A binder for this site on a DUF4376 domain-containing protein faces a mixed chemical problem. The target's strands present a methionine, a tryptophan and a phenylalanine beside a lysine and polar backbone groups. Covering the greasy side chains displaces water, but any polar group buried with them needs a new partner. The binder here is a nanobody. All structures and binding effects below are computed predictions, and none has been measured.

Target sequence: MGENQTKRHNNLRGGVYVKSIGKWFHSNDESRQQYTFLRTLDTLPPNLMWKTMDNSFVQLTKAILDELSLQLFLDEQADFTNAERHKAQMEQAESPLDYDFSDGWTETFAEVTDE

Starting nanobody: EVQLVESGGGLVQAGGSLRLFCAASGFTLSNYEVAWLRQAPGKRREWVAYISTVGVPSYADSVRDRFTISRDNAKNTVSLQMNSLKPEDTAIYFCAAIFSRPRTSYNFEEDADHWGQGTQVTVSS

Predicted starting complex, target first:
């Protein structure tokens, strides 16, 4: 069933939390490409402002980019592991077609800001 | 004519307050995002505060919890309330208007469609 892969795919695009500044950054494919490109630069343009998911701004630094990239990697590893857990449990389930894939995923911005 | 004009600057003692205004004429601010930047003598211009077209604010760390940006689209103005002022806040303050469009990255200095001439804020110790 594609539900497990769809959930993993969508969850990884639901934002990434940068703890040092307490802000959620977009983690869609376009944003990920921008972060990757910016990390190749020796120095960032001065006064480069980045819009966070709560519609505020931070000045983007190499330190923030490094933390952001590490958190993206950690979230991907955690959600990959959770997807593998669900696959194994579904294969052992009495009714695999009714298996619930909903738990164990890393947080998204929408889930944290719900009220 | 199209103008963006800052006012409200002046001399104030440390710990005091000032309220700056940014007023537009010849165009409507409601479609513009607005940023305040400042430039101290011999230093680079730095971002201070931002407000979206719908009133969502953001602040540089150095002014968080001391400054409040707000907008009044009916009066075609944006204001910056500055409390607990420090000598380090001494600078020329500029407002910049940026036509709103979908994007995540900004360079407020280069992206501004309209700039004011600046208003001097001096904080004495």

Numbering runs sequentially along each chain, without an antibody scheme. At the start, the binder's framework W47, CDR2 residues Y50 and S58, and CDR3 residues Y106 and F108 gather around target F57, while the CDR3 backbone hydrogen-bonds to target M49 and K51. Each trial modifies the running best and is compared with it.

## Trial 1: S105Y

Binder S105, in CDR3, rests against target W50. Tyrosine here is predicted to stabilize the complex, and the variant becomes the running best. The pose shifts, and Y105 touches target L48 as well as W50. The ring probably covers nonpolar surface that serine cannot reach.

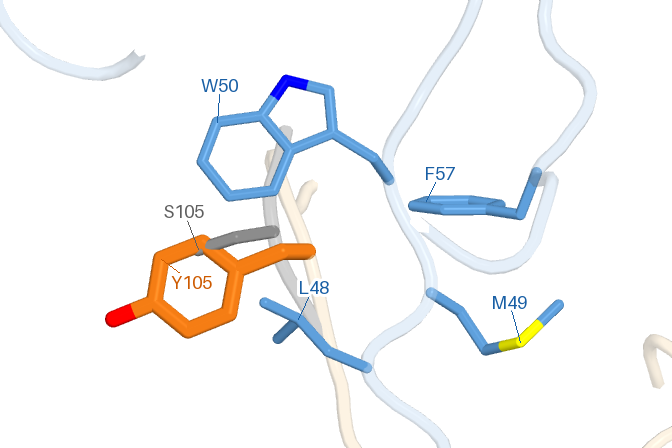
S105Y near target L48, M49, W50 and F57, with the old side chain gray, the new one orange and target residues blue. Dashes in these pictures mark polar contacts in a single prediction; the text follows the consensus of the predictions, so the two can differ.

## Trial 2: N107I/E109M

In CDR3, N107 hydrogen-bonds to the backbone of target P46, and E109 to target N47. The pair of substitutions is predicted to destabilize the complex and is dropped. In a shifted pose, I107 meets target F57 and M109 meets target N47 and M49. This packing may not repay the lost side-chain hydrogen bonds.

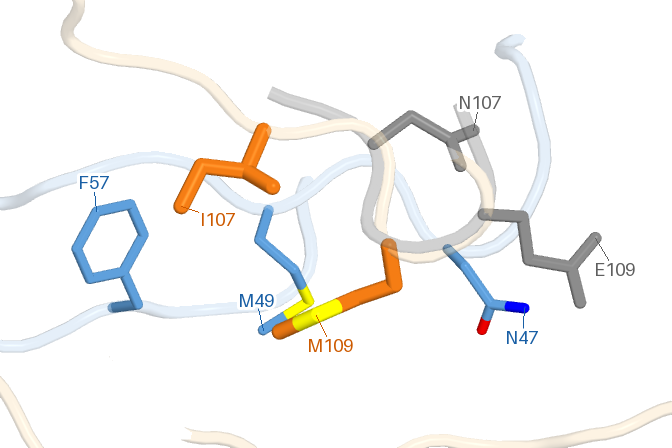
N107I/E109M near target N47, M49 and F57, with the old binder overlaid on the new pose.

## Trial 3: P57A/R103G/Y105R

The backbone of CDR2 residue P57 bonds to target K23. In CDR3, R103 touches target F57, and Y105 covers target L48 and W50. Together the substitutions are predicted to destabilize the complex. R105 keeps both neighbors, but A57 and G103 have no lasting partners, which may contribute to the loss.

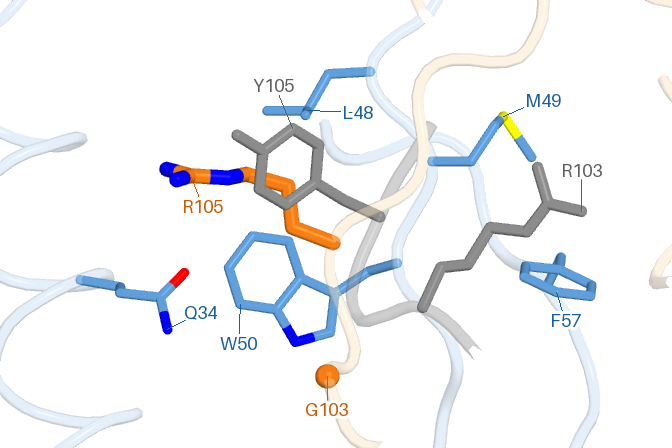
Y105R and R103G near target Q34, L48, W50 and F57.

## Trial 4: E33D

Binder E33, in CDR1, lies against target F57. Shortening it by one methylene is predicted to destabilize the complex greatly. No reliable pose emerges, so contacts cannot explain why so conservative a change costs so much in this background.

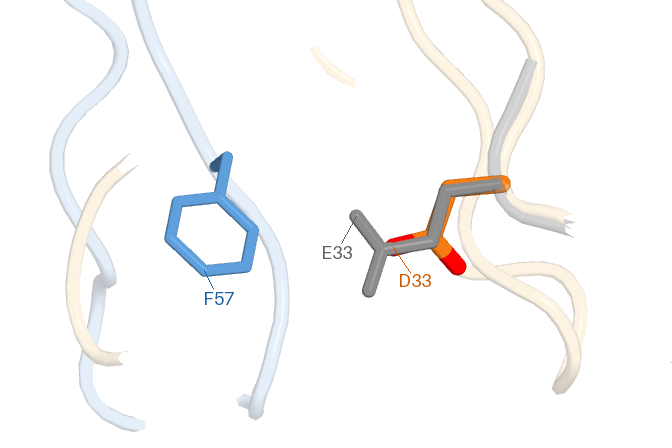
E33D beside target F57, overlaid on the earlier design's pose.

## Trial 5: V56Y

In CDR2, V56 contacts target D54 and S56. The prediction for tyrosine is a large destabilization. The variant cannot be placed with confidence, and a poor fit of the rigid ring against this polar patch is only a guess.

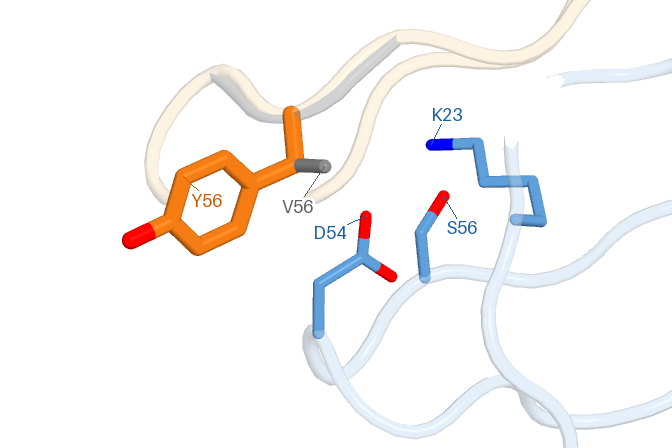
V56Y near target K23, D54 and S56, overlaid on the earlier design's pose.

## Trial 6: Y50L/T104G

Binder Y50 leans on target S56 and F57, while T104 in CDR3 touches target W50 and pairs with the backbone of target K51. This combination is predicted to stabilize the complex greatly, and both substitutions join S105Y in the running best.

The pose shifts. L50 sits against target M49 and F57, G104 only grazes the surface, and binder E33 gains a salt bridge to target K51. The backbones of framework R45 and W47 bond to target N47. Smaller side chains may let the binder settle more favorably, though neither substitution can be credited alone.

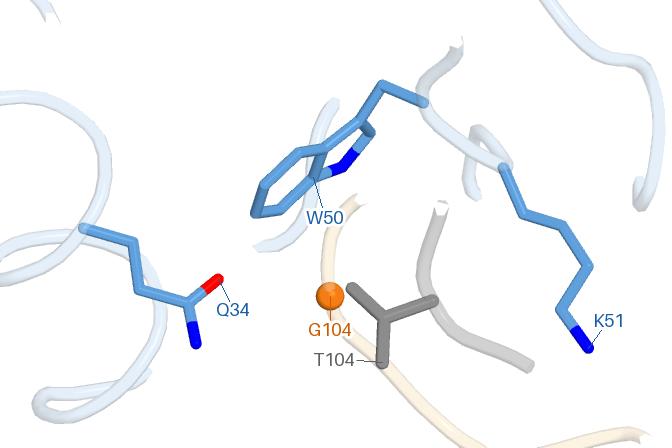
T104G near target Q34, W50 and K51.

## Trial 7: L50Y/V54T/R103Y

Binder L50 contacts target M49 and F57, V54 in CDR2 touches target N55, and R103 now lies on target H26. The three changes are predicted to destabilize the complex. Y103 spreads over target H26, N28 and E30, and Y50 keeps leucine's partners, but T54 scarcely reaches target N55. Looser packing at 54 or extra bulk at 50 could outweigh the added contacts.

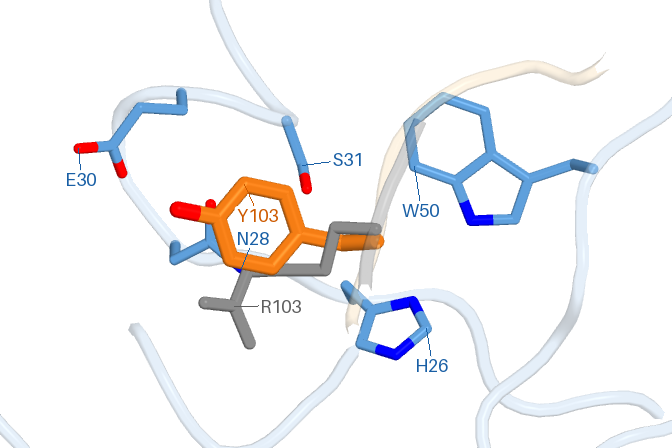
R103Y near target H26, N28 and E30.

## Trial 8: L50Q/S58R

Binder L50 and S58 both touch target F57, and S58 also hydrogen-bonds to its backbone. Replacing both is predicted to destabilize the complex severely, leaving no dependable pose. Plausibly glutamine suits the greasy patch poorly, or arginine cannot reproduce serine's short hydrogen bond.

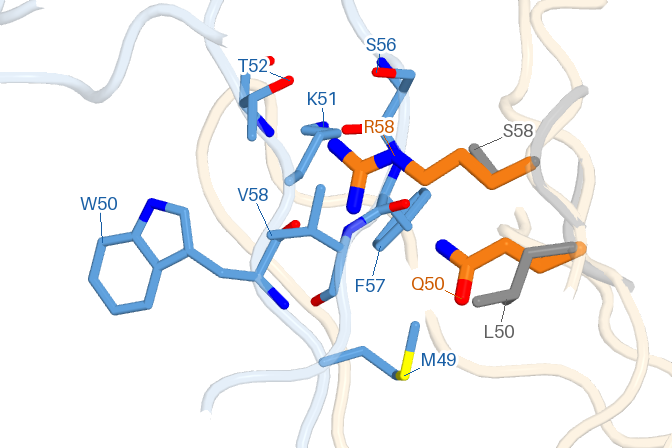
L50Q/S58R near target M49, S56 and F57, overlaid on the earlier design's pose.

## Trial 9: L50Y/V56N/Y105V

Three binder packing residues change: L50 on target M49 and F57, V56 on target N55 and S56, and Y105 on target L48 and W50. A large destabilization is predicted. Most partners remain, and N56 even bonds to the backbone of target D54 and N55, so the contacts explain little. Valine at 105 may cover less of the same surface.

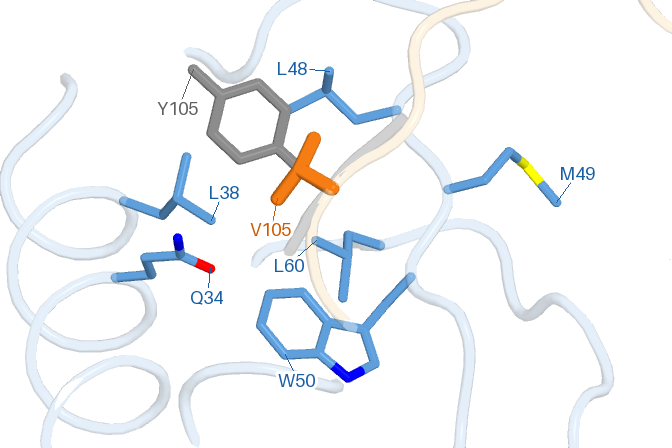
Y105V near target Q34, L38, L48 and W50.

## Trial 10: V56I/S58T/R101I

Binder V56 touches target N55 and S56, S58 bonds to target F57, and the backbone of CDR3 residue R101 bonds to target K51. The variant is predicted to destabilize the complex. Both hydrogen bonds survive, but I56 touches only target S56, and binder W47 loses its bond to target Q59. Added bulk in CDR2 may disturb the surrounding fit.

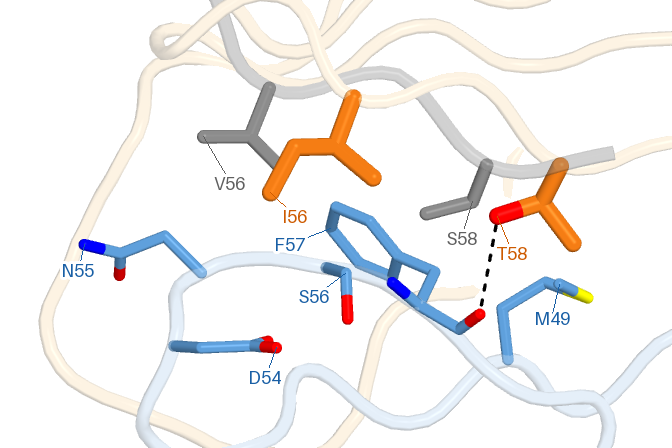
V56I and S58T near target N55, S56 and F57.

## Trial 11: E33D/V56R

Binder E33 forms a salt bridge with target K51, and V56 rests on target N55 and S56. Predicted stability is essentially unchanged, so the running best stays. D33 keeps the bridge. R56 forms another with target D54 but approaches the positive target K23, and these effects may cancel. The contrast with trial 4 suggests that the cost of E33D depends on its surroundings.

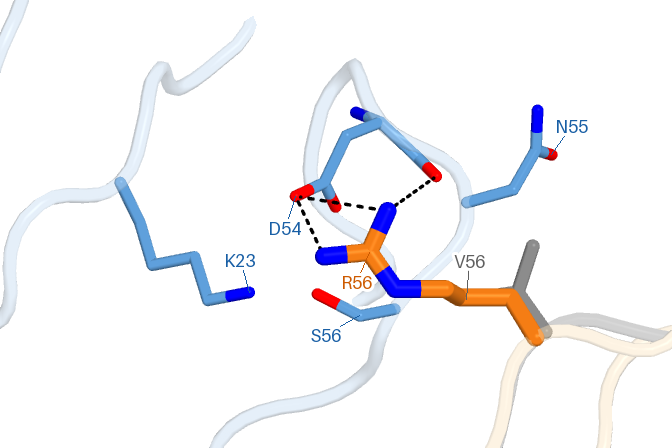
V56R near target K23, D54, N55 and S56.

## Trial 12: P102R/G104T

In CDR3, P102 brushes target H26 and K51, and G104 skims target Q34, M49, W50 and K51. Enlarging both is predicted to destabilize the complex strongly. T104 pairs with the backbone of target K51, but R102 finds no steady partner and binder E33 loses its salt bridge. Proline and glycine may matter here mainly through loop shape.

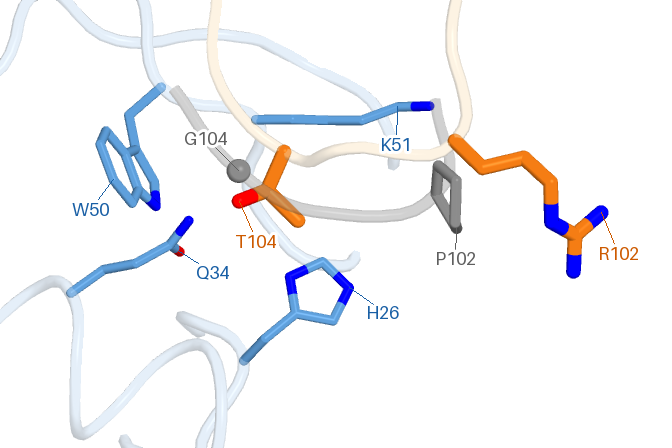
P102R/G104T near target H26, Q34, W50 and K51.

## Trial 13: S52Y/P102G/Y105R

In CDR2, S52 touches target N55. Binder P102 lightly meets target H26 and K51, and Y105 covers target L48 and W50. The result is a large predicted destabilization with no trustworthy pose. Crowding at 52, a looser loop and the lost ring at 105 are all possible causes.

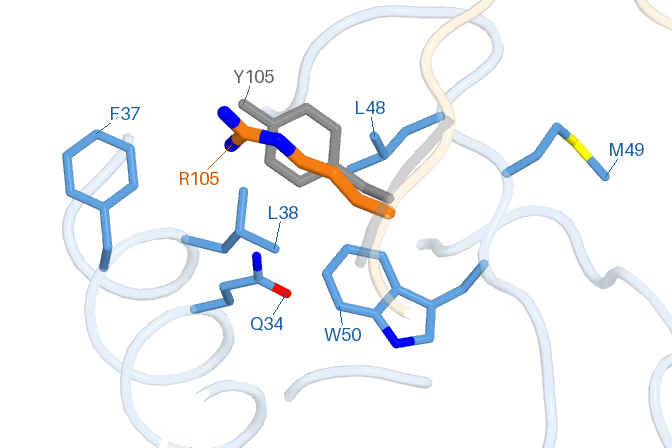
Y105R near target Q34, F37, L48 and W50.

## Trial 14: R103S

Binder R103 lies against target H26. Serine is predicted neither to stabilize nor to destabilize the complex appreciably, and it is not carried forward. S103 still touches target H26, which suggests that arginine's length and charge add little.

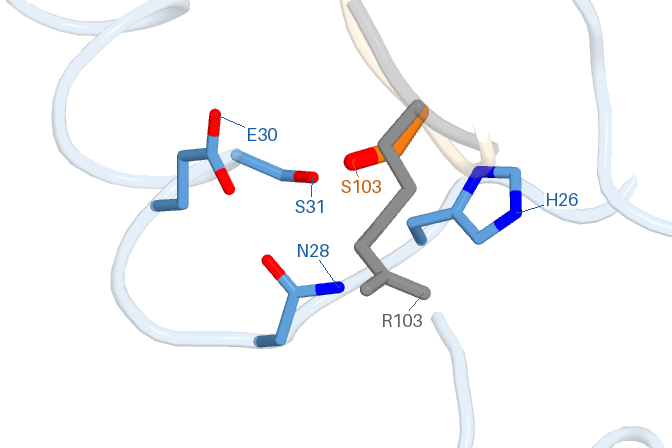
R103S near target H26, N28, E30 and S31.

## Trial 15: L50K/Y105K

Binder L50 covers target M49 and F57, and Y105 covers target L48 and W50. Two lysines are predicted to destabilize the complex greatly. No pose is reliable, but a likely difficulty is the cost of stripping water from charged groups placed against nonpolar surfaces.

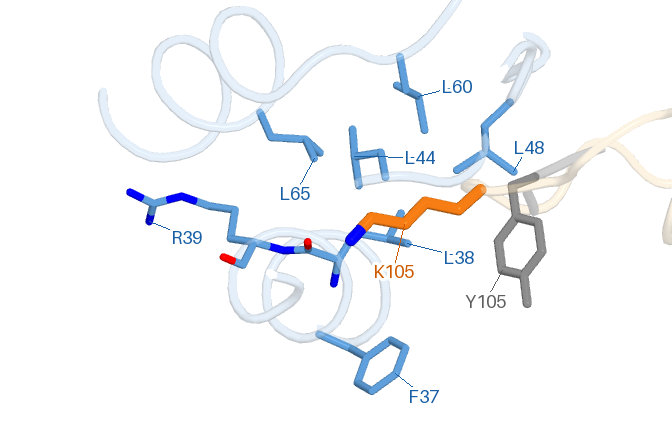
Y105K near target F37, L38, L48 and L60, overlaid on the earlier design's pose.

## Trial 16: Y106P/F108L

Binder Y106 pairs with the backbone of target M49 and touches target F57, while F108 just reaches target M49. These substitutions are predicted to destabilize the complex. L108 meets target N47 and M49, but P106 loses both of tyrosine's interactions. Proline has neither an amide hydrogen nor an aromatic ring, and a new backbone bond from binder Y105 to target M49 apparently does not make up for that.

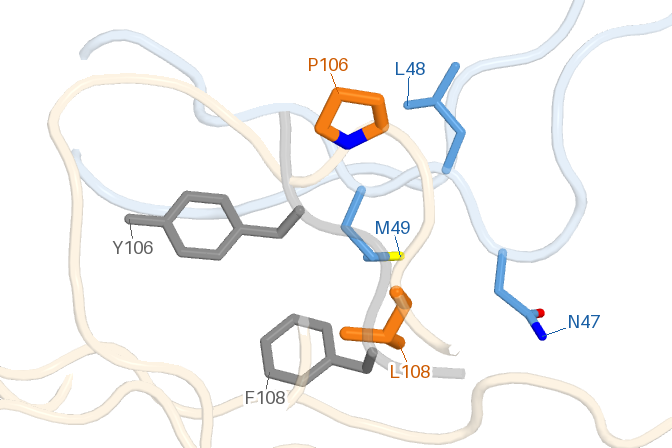
Y106P/F108L near target N47, L48 and M49, with the old binder overlaid on the new pose.

## Trial 17: V56K/G104N/F108H

Binder V56 contacts target N55 and S56, while G104 and F108 make only glancing contact around target M49. The complex is predicted to be strongly destabilized. N104 and H108 form hydrogen bonds to target K51 and N47 respectively, yet binder E33 loses its salt bridge and the framework loses its backbone bonds to target N47. As in trial 12, a side chain at 104 may unsettle the wider interface.

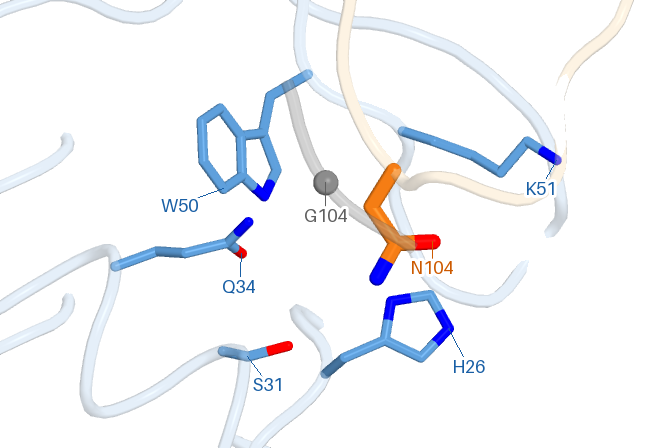
G104N near target H26, Q34, W50 and K51.

## Trial 18: E33Q/P102W/Y106M

Binder E33 pairs with the charge of target K51, P102 grazes target H26 and K51, and Y106 engages target M49 and F57. This set is predicted to destabilize the complex greatly. M106 preserves the backbone pairing, but neutral Q33 cannot form the salt bridge and W102 makes no lasting contact. The lost charge is one plausible contributor.

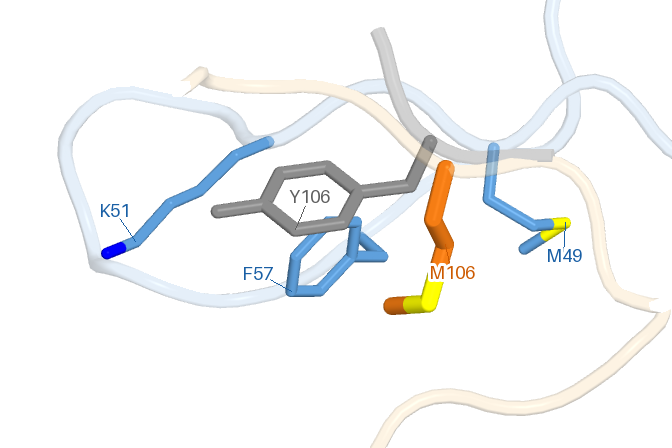
Y106M near target M49, K51 and F57.

## Trial 19: E33D/L50I/R103Y

Binder E33 bridges to target K51, L50 sits on target M49 and F57, and R103 touches target H26. Together the substitutions are predicted to stabilize the complex, and all are kept. D33 and I50 retain those partners, while Y103 extends across target H26, N28 and E30. The backbones of binder P102 and Y105 gain bonds to target H26 and Q34 respectively. This broader CDR3 contact probably helps, but it also appears in trial 7, so the accompanying substitutions seem to matter.

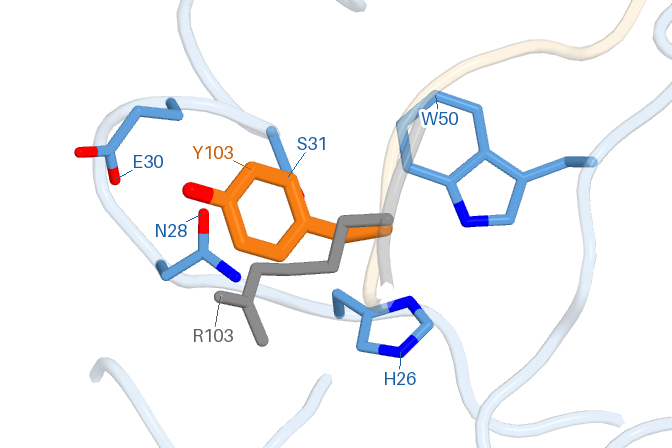
R103Y beside target H26, N28, E30, S31 and W50.

## What the predictions favor

The best design overall carries E33D/L50I/R103Y/T104G/S105Y. It has a confidently modelled interface and is predicted to form a far more stable complex than the start.

Final sequence: EVQLVESGGGLVQAGGSLRLFCAASGFTLSNYDVAWLRQAPGKRREWVAIISTVGVPSYADSVRDRFTISRDNAKNTVSLQMNSLKPEDTAIYFCAAIFSRPYGYYNFEEDADHWGQGTQVTVSS

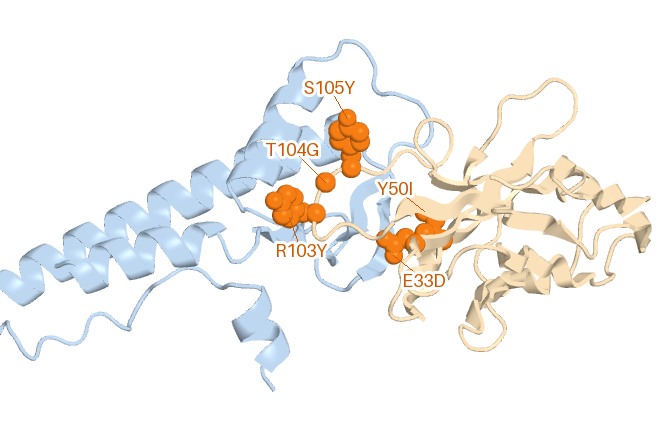
The whole final complex, with the target pale blue, the binder pale orange and side chains that differ from the start as orange spheres.

The predictions favor covering two nonpolar patches. Target M49 and F57 suit leucine or isoleucine at binder position 50, supported by binder W47 and Y106. Target L48 and W50 suit tyrosine at binder position 105, the only gain isolated by a single substitution. Tyrosine at the more tolerant position 103 can extend the interface toward target N28 and E30.

Around these patches, the favored designs keep an acid at binder position 33 for target K51, serine at 58 for the backbone of target F57, and a backbone at 106 that can pair with target M49. They also keep proline at 102 and glycine at 104, probably for loop shape.

The predictions argue against an aromatic ring at binder position 56. With less certainty, because the changes come in groups, they also disfavor polar or charged residues at 50, positive or small residues at 105, proline at 106, and larger side chains at 102 or 104.